# Nanobody mutations against a bacterial molybdopterin synthase sulfur carrier subunit

Target sequence: MKLNVLLFGVTKEIIGESPQQIEIQGETVKDLRDHLLNNYSKLSGLNSLMIAVNNEYAENDLQLKESDEIALIPPVSGG

Starting nanobody, numbered sequentially along the chain: DVQLQASGGGSVQAGGSLRLSCVASQNIDSFERMGWYRQVPGSQRERVALIIDDYTIYAGSVEGRFTISRDNAKNSIYLQMNNLKPEDSAVYYCRAEGSYDYWGQGTQVTVSS

This is the structural model for those sequences.
């Protein structure tokens, strides 16, 4: 499935310009998270990666639609 | 040191509205993100809304009813709460995140049916 993904902070440096079209195998937020970690190894160095879907916090088991607005929110940079 | 002062809580009937304010003692441009959390006695503090630049995120239980906003000139964030329900009753805390993590003192919201 082809997804439109908004990128913030360090995710733009790791992945590219926002928004980014990302094609995944699967249909859930977990499938998107796994795809990102497998294809962009620098993401695994982050403490957490928050995924929002249609302006809501999203759990891993949430099913995605190609029409969804998805955002990747990296952790705060820390001190 | 940064201080966050939350205000605007009170008692309202179900279906009513309240607007919460959180004023920072310093320029809020230095924070990576800001947000609102709430806590009911005996429960964990839960995320309500987050703002990063101009992008907003909500808990599903408040989506469509609550709106977070930011006014950098006033060093403030706001939470507009519409169509309030008894389950929205809680202490609401603002949070500012960056190099350090700051919390406001909280403001009580009570919604009666």
């Amino acid at each position: 499935m082809k997804l439109n993904v908004l990128l913030f902070g360090v995710t733009k440096e790791i992945i590219g310009e926002s928004p980014q079209q990302i094609e995944i195998q699967g249909e859930t937020v977990k499938d998107l998270r796994d795809h990102l970690l497998n294809n962009y190894s620098k993401l695994s160095g982050l403490n957490s990666l928050m995924i929002a879907v249609n302006n809501e916090y999203a759990e891993n088991d949430l099913q995605l639609k190609e029409s969804d607005e998805i955002a990747l929110i990296p952790p705060v940079s820390g001190g | 040191d940064v201080q966050l002062q939350a205000s605007g809580g009170g008692s309202v009937q179900a279906g009513g509205s309240l607007r919460l304010s959180c004023v920072a003692s310093q320029n809020i441009d230095s924070f990576e993100r800001m947000g609102w959390y709430r806590q009911v006695p005996g429960s964990q503090r839960e995320r309500v809304a987050l703002i990063i630049d101009d992008y907003t995120i909500y808990a599903g239980s408040v989506e469509g009813r609550f709106t977070i906003s930011r006014d950098n000139a006033k060093n403030s964030i706001y939470l507009q709460m519409n169509n309030l329900k008894p389950e929205d009753s809680a202490v609401y805390y603002c949070r500012a995140e960056g190099s350090y993590d700051y919390w406001g003192q909280g403001t009580q919201v009570t919604v009666s049916s």

All structures and effects described here are predictions from a structural model, and none has been verified by experiment.

## I57V

A change is made to the binder: I57V, in CDR2. The predicted outcome for binding is an improvement, and this variant becomes the working design.

Isoleucine lies against target A52, E56, Y57 and I73. Valine, also hydrophobic and β-branched but one carbon smaller, keeps these contacts and adds target N55. Elsewhere, binder R47 reaches target M50 and binder I52 reaches target F8. The smaller side chain may let the surrounding surfaces settle closer together.

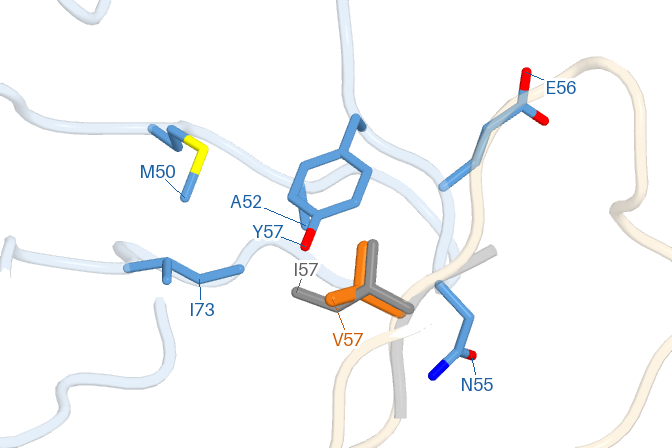
I57V beside target A52, N55, E56, Y57 and I73, with the old side chain gray, the new one orange and target residues blue. Throughout, dashed lines are the polar contacts of just the one model drawn; some don't hold up in repeat predictions, and the text doesn't count them.

## R33Y

Note on R33Y, in CDR1: predicted binding stays about where it is, so the working design keeps R33.

Arginine hydrogen-bonds to the backbone of target P74 and rests against V76. Tyrosine gives up both interactions and lays its ring against target I73 and P74, while binder L50 also meets I73. The new nonpolar contacts seem to offset what is lost.

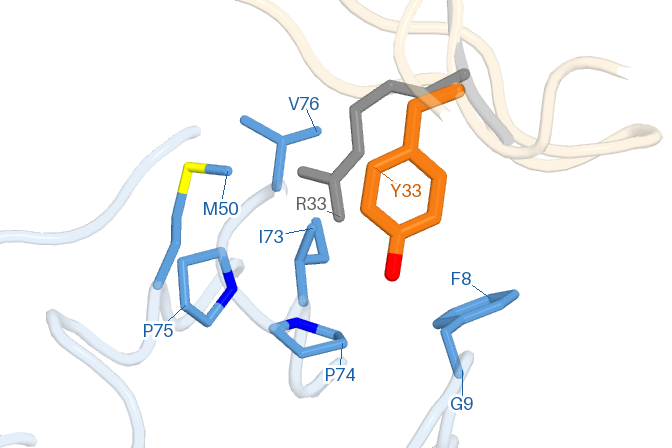
R33Y with target I73, P74, P75 and V76.

## E32D and V57L

In the E32D and V57L variant, the binder's modelled hold on the target is much weaker. Neither mutation is kept.

Binder E32, in CDR1, touches target V76 and S77 and hydrogen-bonds to S77, including its backbone. Aspartate has the same charge but less reach, and makes no lasting contact. Leucine at binder position 57 retains most of valine's neighbors but loses target E56. Either change could account for the drop.

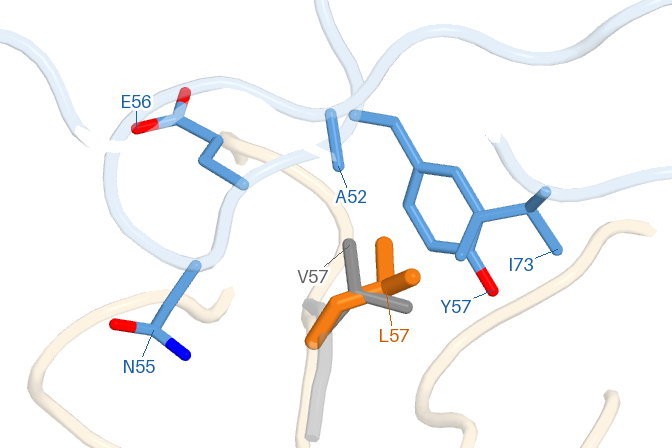
V57L among target A52, N55, E56, Y57 and I73.

## I52V

The binder receives I52V, in CDR2. The predicted outcome is essentially no change, and isoleucine stays.

Isoleucine touches target F8 and I73, whereas valine reaches only F8. Binder L50 picks up target M50 as R47 lets go of it, and binder V57 loses target N55. This hydrophobic patch apparently tolerates a small trim by redistributing its contacts.

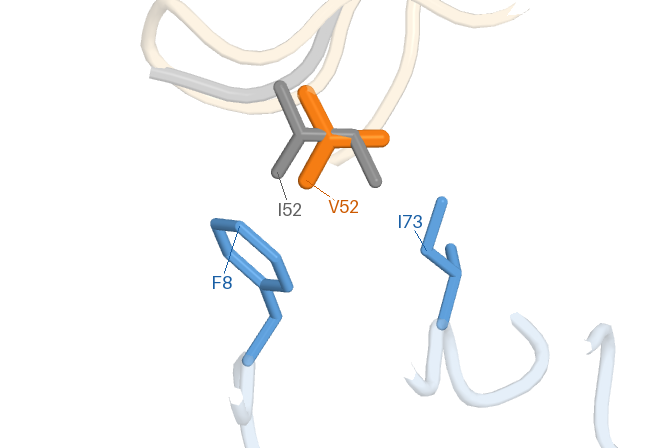
I52V next to target F8 and I73.

## I52A and V57L

Note on I52A with V57L: predicted binding goes down sharply, and the pair is dropped.

The model finds no reliable placement for this binder, so there are no new contacts to compare. Alanine removes most of the side chain that covers target F8 and I73, while leucine changes the shape presented to target A52 and Y57. Disturbing both parts of this nonpolar surface may be too much, though their shares cannot be separated.

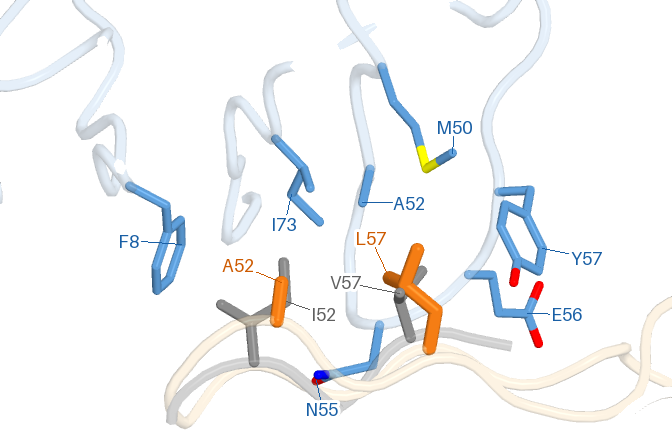
I52A and V57L with target F8, A52, E56, Y57 and I73.

## Y58V and A59R

In the Y58V and A59R variant, the binder's computed hold is weaker, so the working design is unchanged.

Binder position 58, in CDR2, forms backbone-to-backbone hydrogen bonds with target N55 and Y57, and valine preserves them. Binder A59 only grazes target E56 and Y57. Arginine there grazes just Y57, forming no salt bridge with the acidic E56. These small differences do not explain the decline.

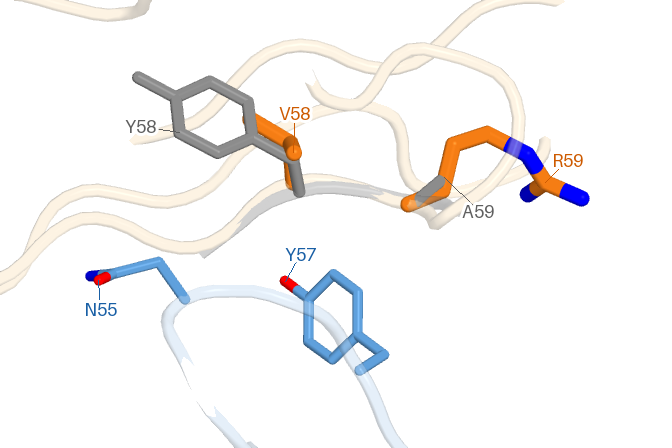
Y58V and A59R near target N55 and Y57.

## R33A

A single change is made to the binder: R33A. The predicted outcome is a decline, and alanine is not adopted.

The hydrogen bond to the backbone of target P74 and the contact with V76 both disappear. A new contact between binder Y55 and target N55 does not compensate. Tyrosine offered replacement contacts here and alanine offers none, which suggests that the position needs a side chain large enough to reach this target loop.

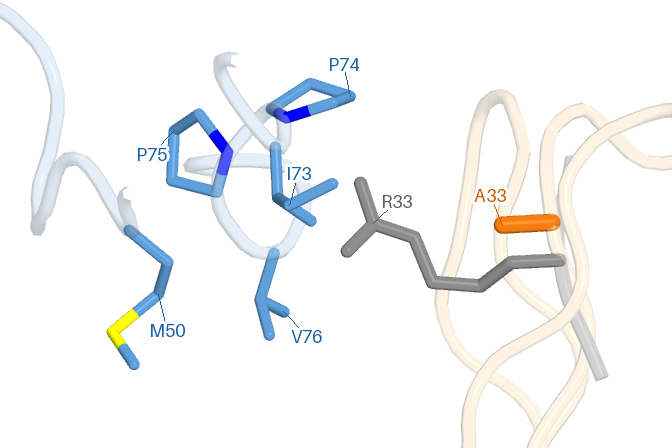
R33A facing target I73, P74, P75 and V76.

## V57L and Y58L

Note on V57L with Y58L: modelled binding falls steeply. Both mutations are set aside.

Binder L57 still meets target A52, N55 and E56 but loses Y57 and I73. Binder L58 keeps the backbone bond to target N55 and loses the one to Y57, while binder R47 leaves target M50. CDR2 appears partly lifted away. V57L is common to the large losses so far, which makes it a suspect, but each time it has a partner.

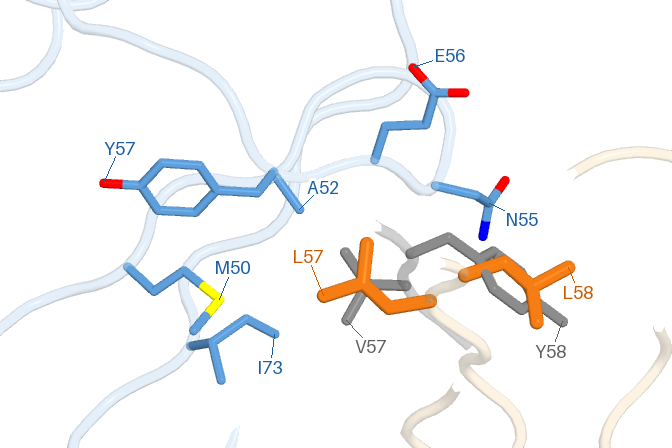
V57L and Y58L with target A52, N55, E56, Y57 and I73.

## E32H and E97L

In the E32H and E97L variant, the predicted hold on the target is weaker, and both glutamates are retained.

Histidine at binder position 32 keeps none of glutamate's interactions with target V76 and S77. In CDR3, leucine rests against target V76 just as E97 does. Binder I52 also loses target I73. The missing hydrogen bonds to S77 are a plausible cause, although neither mutation is isolated.

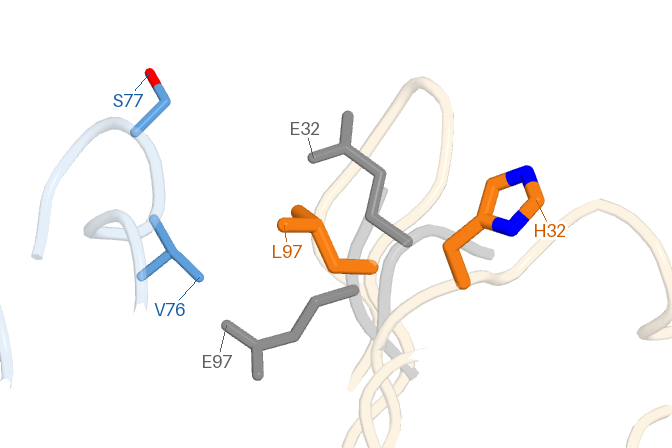
E32H and E97L beside target V76 and S77.

## V57K

The binder is given V57K. The predicted outcome is a large decline, so valine remains.

No dependable bound arrangement emerges. Valine fits against target A52, N55, E56, Y57 and I73, a largely nonpolar setting despite the acidic E56. Lysine is long and charged, and the cost of crowding it in and stripping away its water probably outweighs any attraction to E56.

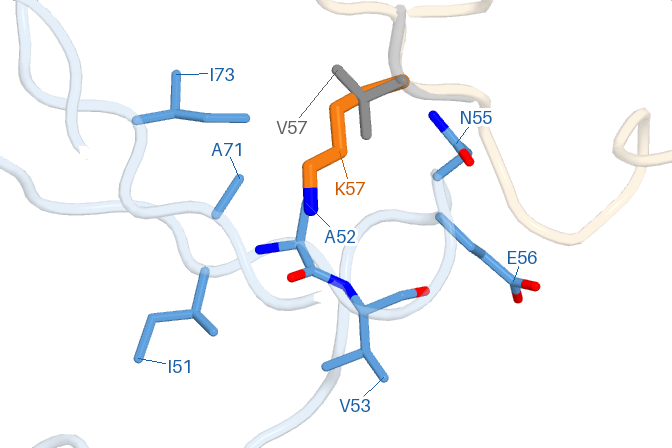
V57K, laid onto the working design's pose, among target A52, V53, N55, E56, A71 and I73.

## R33T and S99L

Note on R33T with S99L: predicted binding goes down, and neither is carried forward.

Threonine at binder position 33 loses the hydrogen bond to target P74 and only brushes V76. In CDR3, S99 lightly touches target S77 and G79, and leucine makes no persistent contact. The result agrees with a need for reach at position 33, though S99L may contribute.

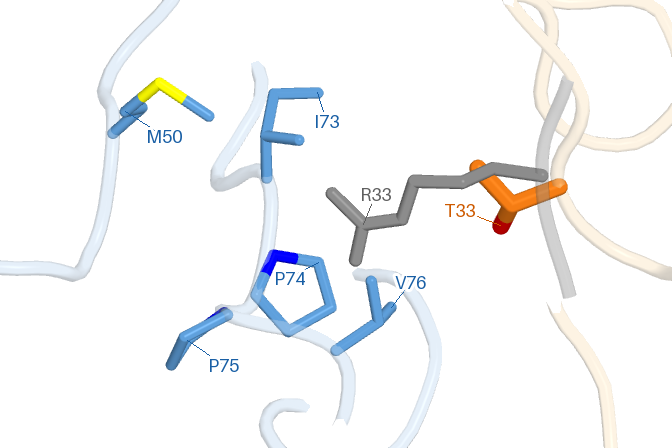
R33T with target I73, P74, P75 and V76.

## R33Y and R95H

In the R33Y and R95H variant, the binder's predicted hold is stronger. It becomes the working design, joining both mutations to I57V.

Where R33 bonds to the backbone of target P74 and touches V76, Y33 lies against M50 and I73 and hydrogen-bonds to the backbone of both P74 and V76. In CDR3, R95 has no regular target contact, while histidine just reaches V76. Binder L50 gains target I73, and contact with target N55 passes from binder V57 to Y55.

R33Y alone makes little difference, so R95H seems to matter, either by itself or through the pairing. The smaller histidine may let tyrosine adopt a position that serves both its ring and its hydroxyl.

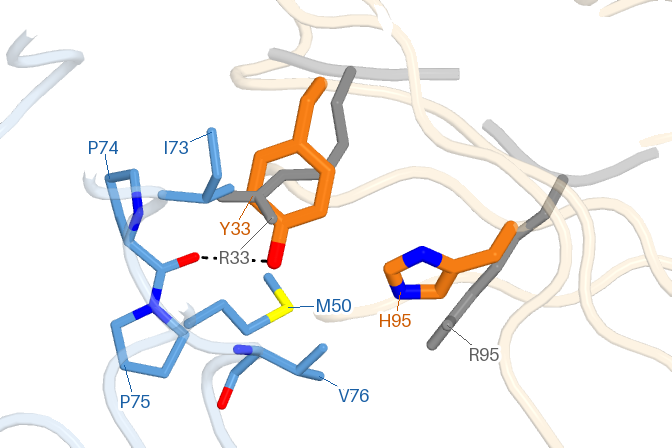
R33Y and R95H with target M50, I73, P74, P75 and V76.

## D101G

A change is made in CDR3: D101G. The computed outcome for binding is no real change, and the working design keeps D101.

Aspartate only skims target V76, S77 and G79, and glycine skims S77 and G79. Binder Y33 gains a hydrogen bond to the backbone of target P75, while binder R47 loses target M50. The aspartate side chain appears to contribute little.

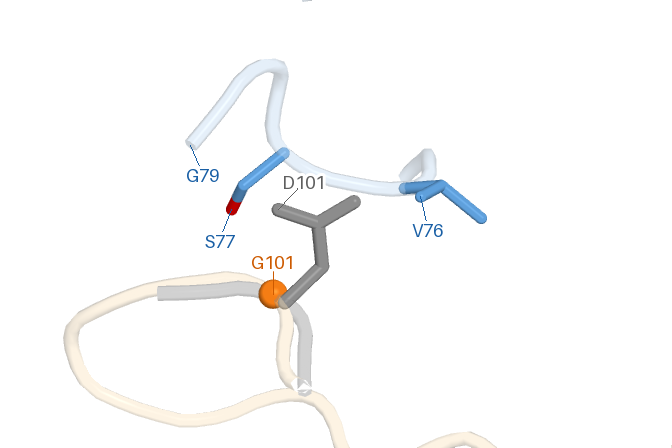
D101G near target V76, S77 and G79.

## Y33S

Note on Y33S: predicted binding goes down, so tyrosine stays.

Serine keeps a hydroxyl but loses the contacts with target M50 and I73 and the bonds to the backbone of P74 and V76. New contacts in CDR2, from binder D53, Y55 and V57 to target F8, I73 and N55 respectively, do not make up for this. The ring probably serves both as a nonpolar surface and as a spacer that delivers the hydroxyl.

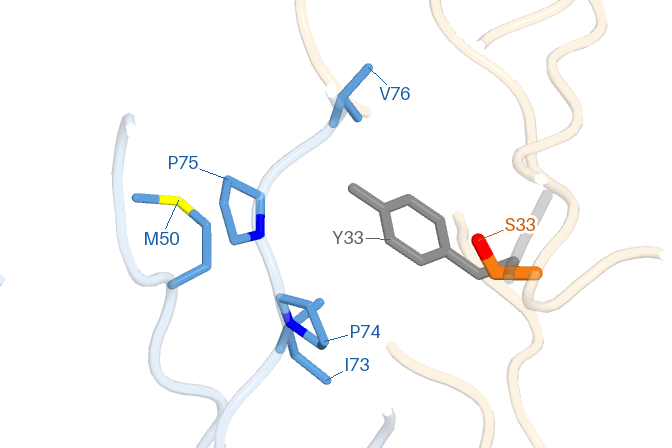
Y33S facing target M50, I73, P74, P75 and V76.

## Y100F

In the Y100F variant, the modelled hold on the target is about the same, and the mutation is not taken up.

This CDR3 tyrosine makes only glancing contact with target S77 and G79, and phenylalanine only with S77. Binder Y55 loses target N55, at no evident cost. The hydroxyl seems dispensable at this edge of the interface.

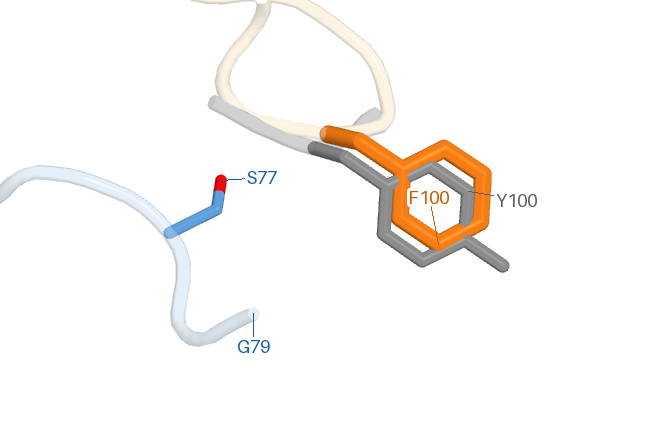
Y100F beside target S77 and G79.

## V57S

The binder undergoes V57S. The predicted outcome is a steep decline, and V57 is kept.

In the working design, valine sits against target A52, E56 and Y57. With serine, the model cannot settle on a bound position. Although valine improves on the larger isoleucine, smallness alone is evidently not enough. Serine likely leaves the space underfilled and puts a polar group where a hydrophobic one fits.

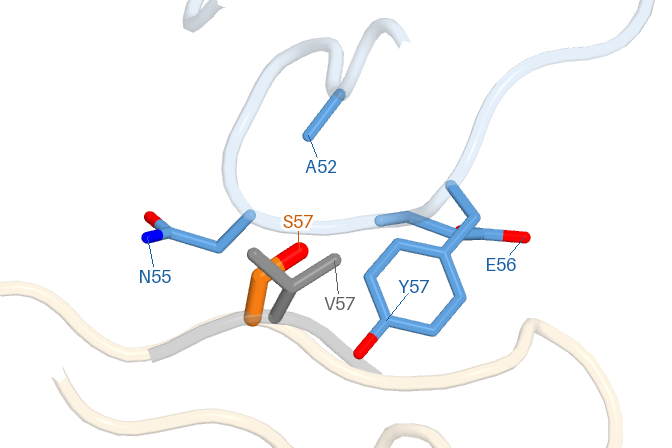
V57S with target A52, N55, E56 and Y57.

## Y58R and D101S

Note on Y58R with D101S: predicted binding goes up, and both mutations enter the working design.

Binder R58 keeps tyrosine's backbone bonds to target N55 and Y57. Binder S101 replaces aspartate's faint contacts with hydrogen bonds to target S77, including its backbone. Binder Y33 adds contact with target P74 and a bond to the backbone of P75. Since D101G is neutral, removing the charge is unlikely to suffice. Serine's new bonds are a reasonable explanation, but Y58R may share the credit.

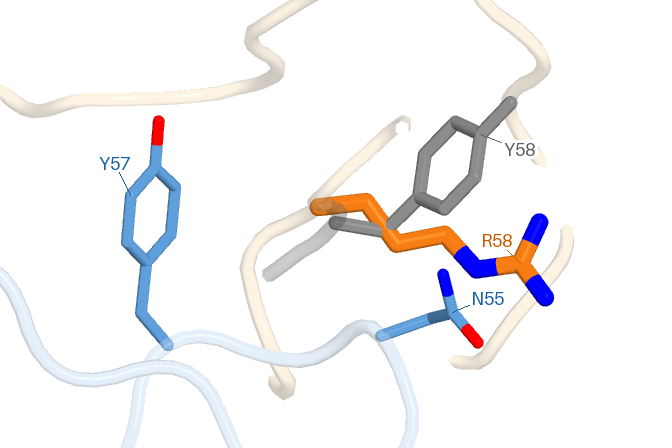
Y58R alongside target N55 and Y57.

## The resulting design

The best design overall carries R33Y, I57V, Y58R, R95H and D101S. It is predicted to bind far better than the starting nanobody, with a confidently modelled interface.

Its sequence: DVQLQASGGGSVQAGGSLRLSCVASQNIDSFEYMGWYRQVPGSQRERVALIIDDYTVRAGSVEGRFTISRDNAKNSIYLQMNNLKPEDSAVYYCHAEGSYSYWGQGTQVTVSS

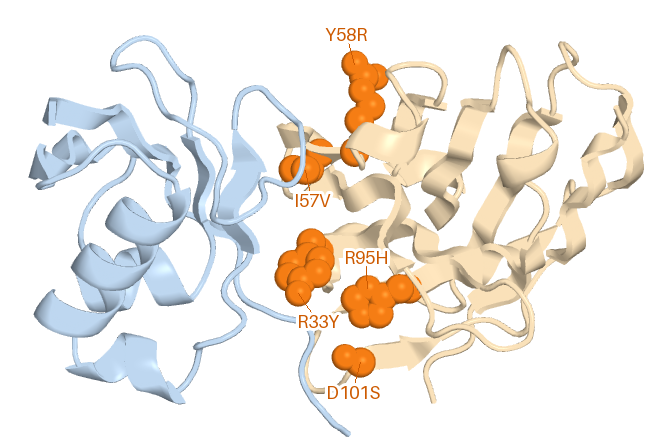
The whole complex, with the target pale blue, the binder pale orange and the side chains that differ from the start as orange spheres.

## What this target wants from a binder

The predictions favor a close hydrophobic fit from CDR2. Binder position 57, against target A52, E56 and Y57, is especially sensitive and does best with valine, followed by isoleucine. Binder L50, I52 and Y55 cover the patch formed by target L6, F8, M50, A71 and I73, with framework R47 against M50 and Y57. Binder positions 56 and 58 attach through their backbones to target N55 and, for 58, Y57. Both tyrosine and arginine suit position 58.

At the target's P74 to S77 loop, the predictions favor reach and hydrogen bonding. Binder position 33 needs a large side chain, preferably tyrosine accompanied by H95, which touches target V76. Target S77 is best given polar partners: binder E32 early on, and E97 and S101 in the resulting design.

The model argues against lysine or serine at binder position 57 and against small residues at 33. Leucine at 57, alanine at 52, valine or leucine at 58 and replacements for E32 also warrant caution, although their predicted losses all come from paired mutations.